A leucine on one of the target's helices marks the middle of this site, with other hydrophobic side chains beside it, arginines around the rim and the C-terminal tail running alongside. The target was UPF0102 protein AVO35_11590, from the FCB group, and the binder was a 93-residue helical miniprotein. Every structure and binding outcome here was computed, not measured.

Target sequence: MSDLSAEAESFVCGWLEERGWSVLCRNFRTRRAEIDLIAAREDITAFVEVKFAGDGSRTIALEKIDSVKQSRIVRGALAYLSANPASGQVRFDVAVVRGSSGDMRMGEYIEDAFRPGID

Starting binder: MLSEEERRKLAHAAFQFFLEALKEAKELAEKDASREEKKAFLLEVFKIAKEAMKKLPPDMRNYRKVATYLYFYGEDVFDDEELAEEVWEEVMQ

That leucine is the target's Leu78. At the start, the binder's Phe15 and Leu22, on helix 1, and Tyr69, on helix 3, all lay against it. Further along helix 3, Glu75 and Asp76 paired with the target's Arg75, while helix 2 contributed little. All the mutations below were in the binder.

With Arg61→Gln and Phe72→Trp, the binder was predicted to hold the target far more tightly. Loop position 61 made no lasting contact as either residue. On helix 3, Phe72 had rested only on the target's Arg75, whereas tryptophan also covered Ser71, Val74 and Leu78. The broader ring is the likelier source of the gain, though the mutations were not separated. The binder's Leu56 lost touch with the target's Ile118. This variant became the running best.

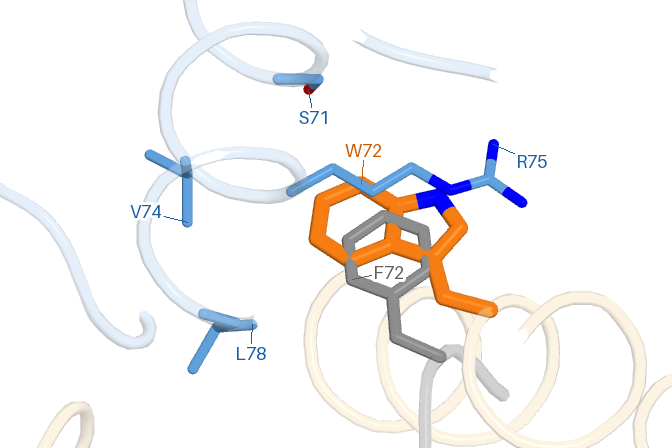
Phe72→Trp beside the target's Ser71, Val74, Arg75 and Leu78, with the old side chain gray, the new one orange and the target's residues blue. In every panel, a dashed line is a polar contact in that particular model; the discussion ignores those that don't recur across predictions.

Tyr69→Phe left predicted binding about level with the running best. The ring, on helix 3, still sat on the target's Val74 and Leu78, but it no longer touched Gly117 or hydrogen-bonded to that residue's backbone. The hydroxyl therefore seemed to add little, perhaps because its bond only just repaid the cost of shedding water. Tyr69 stayed.

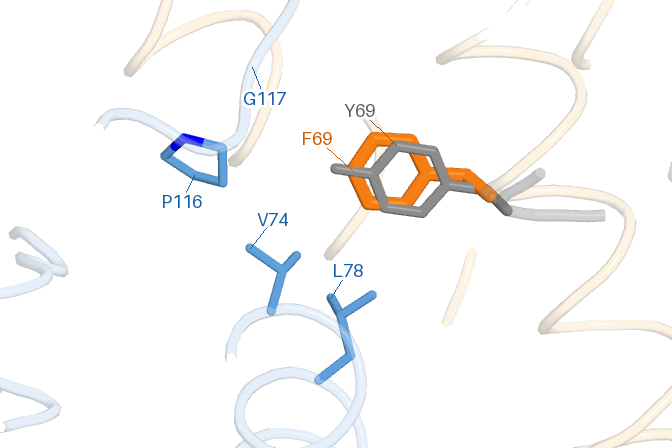
Tyr69→Phe with the target's Val74, Leu78, Pro116 and Gly117.

With Trp72→Gln, the binder was expected to bind less avidly. Glutamine kept the contact with the target's Arg75 but gave up Ser71, Val74 and Leu78. A slim, polar side chain presumably could not replace the indole as a cover for this partly hydrophobic stretch of helix, and the tryptophan was retained.

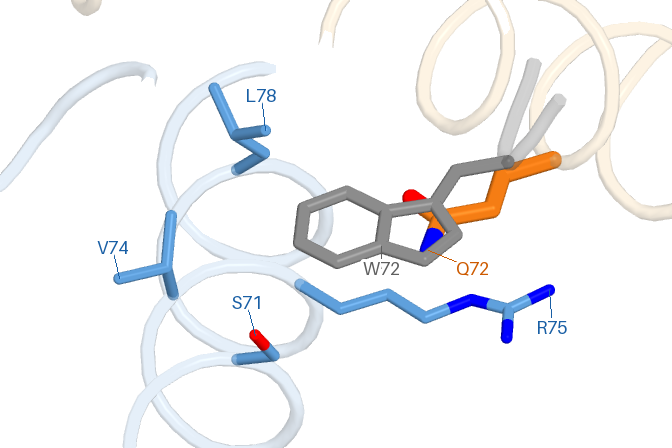
Trp72→Gln with the target's Ser71, Val74, Arg75 and Leu78.

When Trp72→Tyr was modeled, the complex was destabilized. Tyrosine reached the target's Ser71 and Arg75 but, like glutamine and the original phenylalanine, missed Val74 and Leu78. An aromatic ring alone was apparently not enough, and what counted seemed to be the fused ring's reach onto those hydrophobic residues. The running best stood.

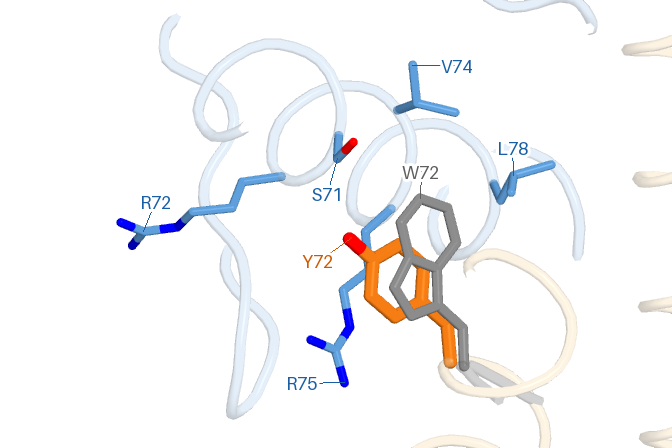
Trp72→Tyr with the target's Ser71, Arg72, Val74, Arg75 and Leu78.

If Leu19→Met, Asn62→Phe and Trp72→His were made together, binding was likely to be far poorer. The variant could not be placed reliably on the target, so only the old contacts can be described. Leu19 on helix 1 had lain against the target's Leu78 and Leu81, and Asn62, in a loop, against Ile118. Losing the tryptophan probably hurt, as it had before, but the damage could not be divided among the mutations. None was kept.

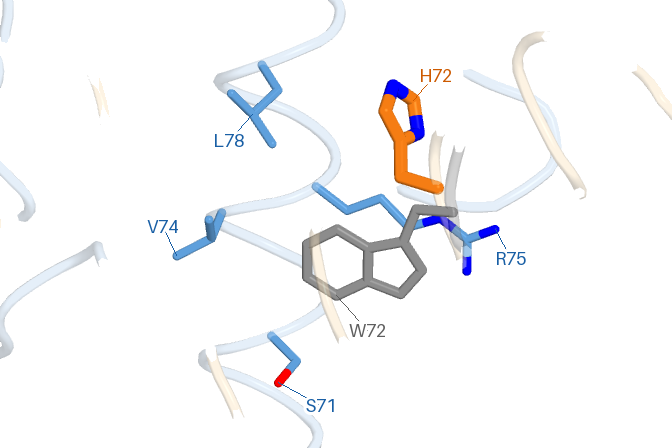
Trp72→His with the target's Ser71, Val74, Arg75 and Leu78, the variant being laid onto the earlier design's pose.

Leu22→Val, Trp72→Gln and Asp79→Glu sent predicted binding well below the running best, again without a trustworthy binding mode. Leu22 had touched the target's Leu78 and Ser82, and Asp79, in a loop, had formed a salt bridge with Arg31. Trp72→Gln alone had cost less, so the shorter valine, the longer acid or both probably added to the loss. The variant was dropped.

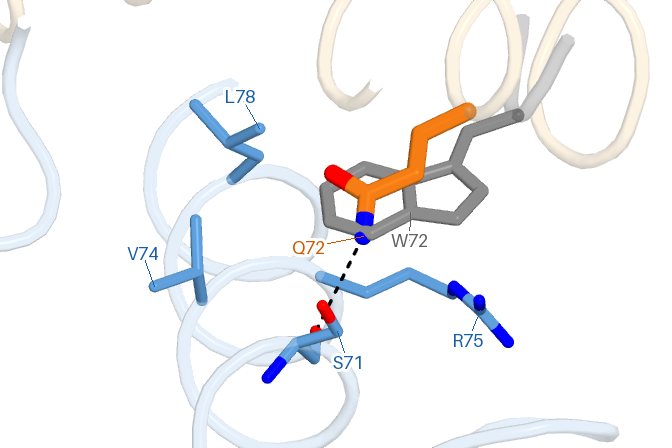
Trp72→Gln with the target's Ser71, Val74, Arg75 and Leu78.

With Lys26→Glu, the binder was predicted to bind much as before. This helix 1 position lay at the edge of the interface, and either side chain hydrogen-bonded to the target's Ser82. A serine hydroxyl can both donate and accept, which may explain why reversing the charge mattered so little. Lys26 remained.

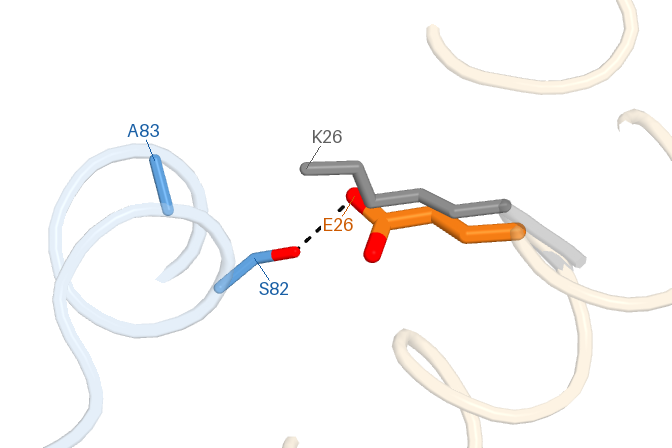
Lys26→Glu near the target's Ser82 and Ala83.

When Glu24→Lys was modeled, the complex was stabilized. Neither side chain at this helix 1 position made a lasting contact with the target, and elsewhere the binder's Glu81 lost a salt bridge to the target's Arg32. The contacts do not explain the gain, though an effect on overall charge or on the binder's own fold is possible. The variant became the running best.

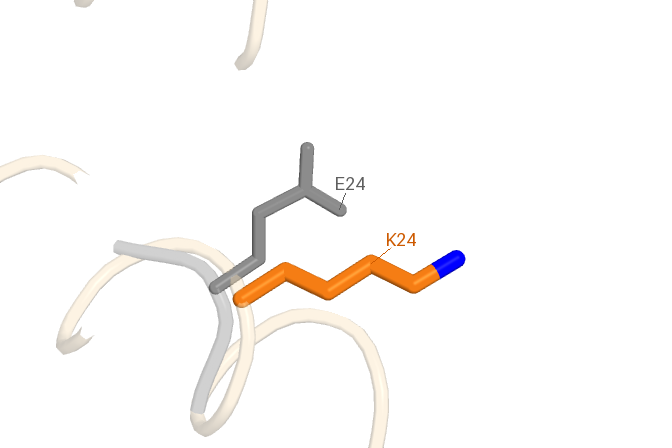
Glu24→Lys, with no target residue close enough to be drawn.

If Phe18→Leu, Lys65→Gln and Tyr73→Arg were combined, binding was expected to be far weaker. No dependable arrangement of the complex emerged. Lys65 on helix 3 had lain along the target's Gly117 and Ile118, while Phe18 had only grazed Leu78 and Ile118, and Tyr73 only Leu78. Those aromatics may have braced the binder's helices, and the arginine may have been unwelcome near the target's own, but no cause was isolated. All were discarded.

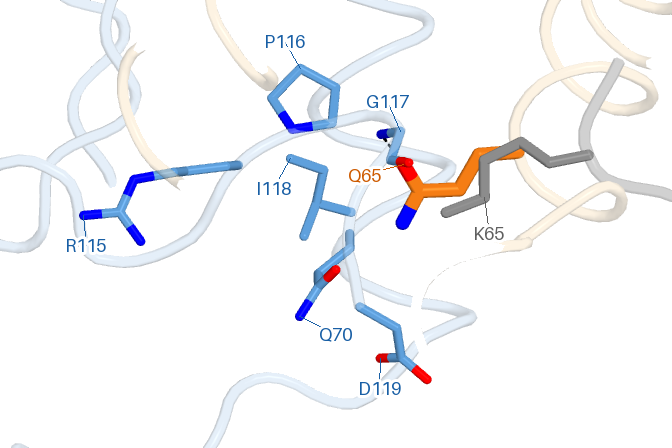
Lys65→Gln beside the target's Gln70 and its tail from Arg115 to Asp119.

His12→Tyr improved predicted binding over the running best. In that design the histidine, on helix 1, had leaned only on the target's Gln89. Tyrosine instead settled against Val90, Phe92, Arg115 and Pro116 and hydrogen-bonded to Asp112. It seemed well matched to this junction of strand and tail, offering a ring to the nonpolar surfaces and a hydroxyl to the carboxylate. It was carried forward.

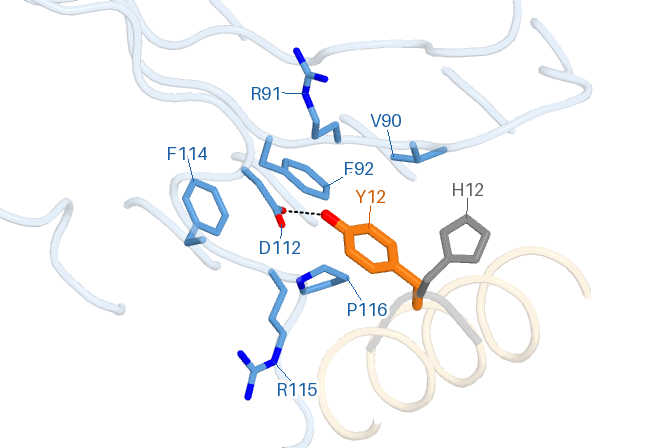
His12→Tyr among the target's Val90, Phe92, Asp112, Arg115 and Pro116.

With Arg8→Trp, Leu22→Gln and Met60→Ile, the binder was predicted to bind far less avidly, and its position on the target became uncertain. Arg8 on helix 1 had lain against the target's Arg115 and formed a salt bridge with Asp112, which tryptophan cannot do. Glutamine replaced a hydrophobic partner of Leu78 with a polar one, and the loop residue Met60 had touched Asp119. Any of these could have contributed, and the running best was unchanged.

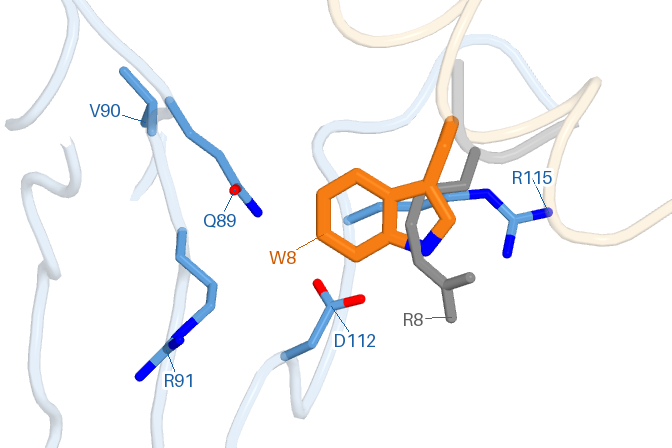
Arg8→Trp near the target's Arg91, Asp112 and Arg115, with the variant laid onto the earlier design's pose.

When Ala11→Val, Phe15→Tyr and Tyr73→His were modeled together, the complex was strongly destabilized and had no convincing geometry. Phe15 had been nestled among the target's Val74, Leu78, Leu81, Val90, Phe92 and Pro116, where a buried hydroxyl would probably be costly. That makes it a natural suspect, but an unproven one, since Ala11 had touched the target's Arg115 and Tyr73 had brushed Leu78. The variant was set aside.

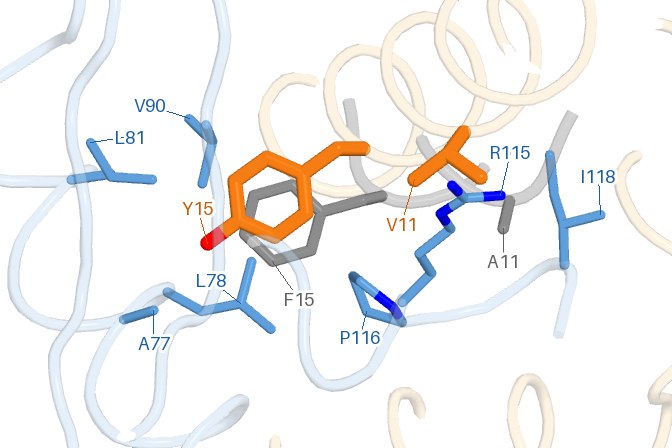
Phe15→Tyr and Ala11→Val with the target's Leu78, Leu81, Val90, Arg115, Pro116 and Ile118.

If Leu10→Lys, Leu22→Phe and Asp59→Ala were made, binding was likely to be comparable. Position 10 on helix 1 and position 59 in a loop stayed clear of the target. Phe22 preserved the leucine's contacts with the target's Leu78 and Ser82 and added Ala79. There was apparently room for a larger hydrophobic group, but the combination brought no net gain and was not adopted.

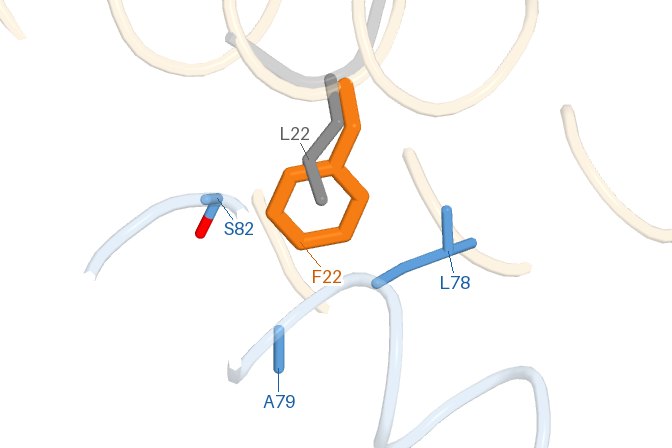
Leu22→Phe against the target's Leu78, Ala79 and Ser82.

With Gln16→Arg, predicted binding held steady against the running best. The glutamine, on helix 1, had just brushed the target's Val90, whereas arginine reached out to hydrogen-bond with the backbone of Gly88. Such a bond from a flexible side chain at the rim competes with water and was probably worth little. Gln16 was left in place.

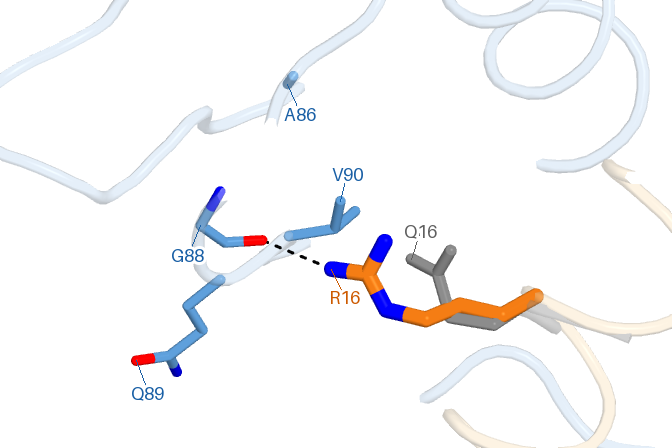
Gln16→Arg near the target's Ala86, Gly88, Gln89 and Val90.

With Tyr12→Arg, the binder was expected to grip the target less well. Arginine formed a salt bridge with the target's Asp112 and touched Gln89, but abandoned Val90, Phe92, Arg115 and Pro116. Together with the histidine result, this suggested that the ring's packing was worth more here than a charge pair. Tyr12 was kept.

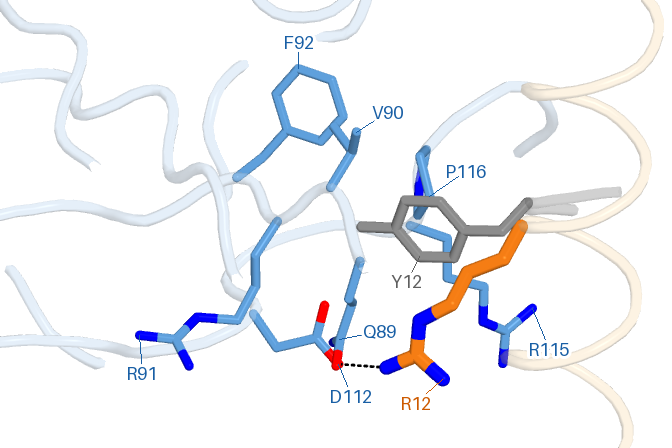
Tyr12→Arg with the target's Gln89, Val90, Phe92, Asp112, Arg115 and Pro116.

When Ala11→Asn, Gln16→Arg and Met53→Ile were modeled, the complex became more stable. Asn11 kept the alanine's contact with the target's Arg115, added Asp119, and hydrogen-bonded to the backbone of Ile118 and Asp119. Arg16 made no lasting contact this time, and Ile53 on helix 2 grazed Ile118, which the methionine no longer reached. Some packing was lost, including that of the binder's Tyr12 on the target's Phe92. Since Gln16→Arg alone had been neutral, the amide's hold on the tail is a plausible explanation, though it was never tested by itself. All three mutations were kept.

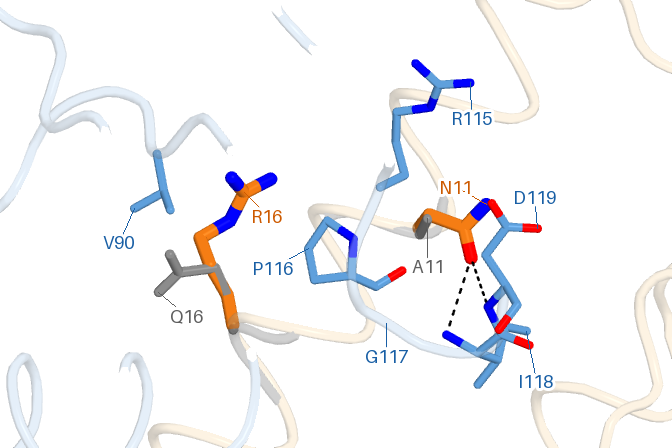
Ala11→Asn and Gln16→Arg with the target's Val90 and its tail from Arg115 to Asp119.

That variant was the best overall, with a confidently modeled interface and far better predicted binding than the starting design. It carried Ala11→Asn, His12→Tyr, Gln16→Arg, Glu24→Lys, Met53→Ile, Arg61→Gln and Phe72→Trp.

Final binder: MLSEEERRKLNYAAFRFFLEALKKAKELAEKDASREEKKAFLLEVFKIAKEAIKKLPPDMQNYRKVATYLYWYGEDVFDDEELAEEVWEEVMQ

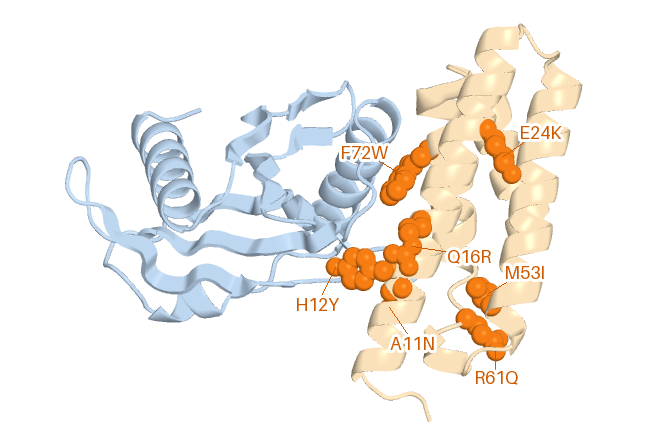
The whole final complex, with the target pale blue, the binder pale orange and the side chains that differ from the start shown as orange spheres.

For this target, the predictions favored broad hydrophobic coverage around its Leu78. The clearest preferences in the binder were tryptophan at 72, reaching from the target's Arg75 onto Val74 and Leu78, and tyrosine at 12, lying on Val90 and Pro116 while bonding to Asp112. Between them, the binder's Phe15 filled the hydrophobic hollow, supported by Leu19, a leucine or phenylalanine at 22 and an aromatic ring at 69.

Around that core, the best model used the binder's Asn11 and Asn62 to hydrogen-bond to the backbone of the target's tail, and its Glu75, Asp76 and Asp79 to meet the target's Arg31, Arg32 and Arg75, though none of these was tested alone. Lysine was favored at 24 for no clear reason, and positions 16 and 26 tolerated the polar swaps tried. The predictions argued against smaller side chains at 72 and against trading the ring at 12 for a salt bridge. Less certainly, because those mutations came in groups, they also discouraged a hydroxyl at 15, a smaller or polar residue at 22, and replacing Tyr73.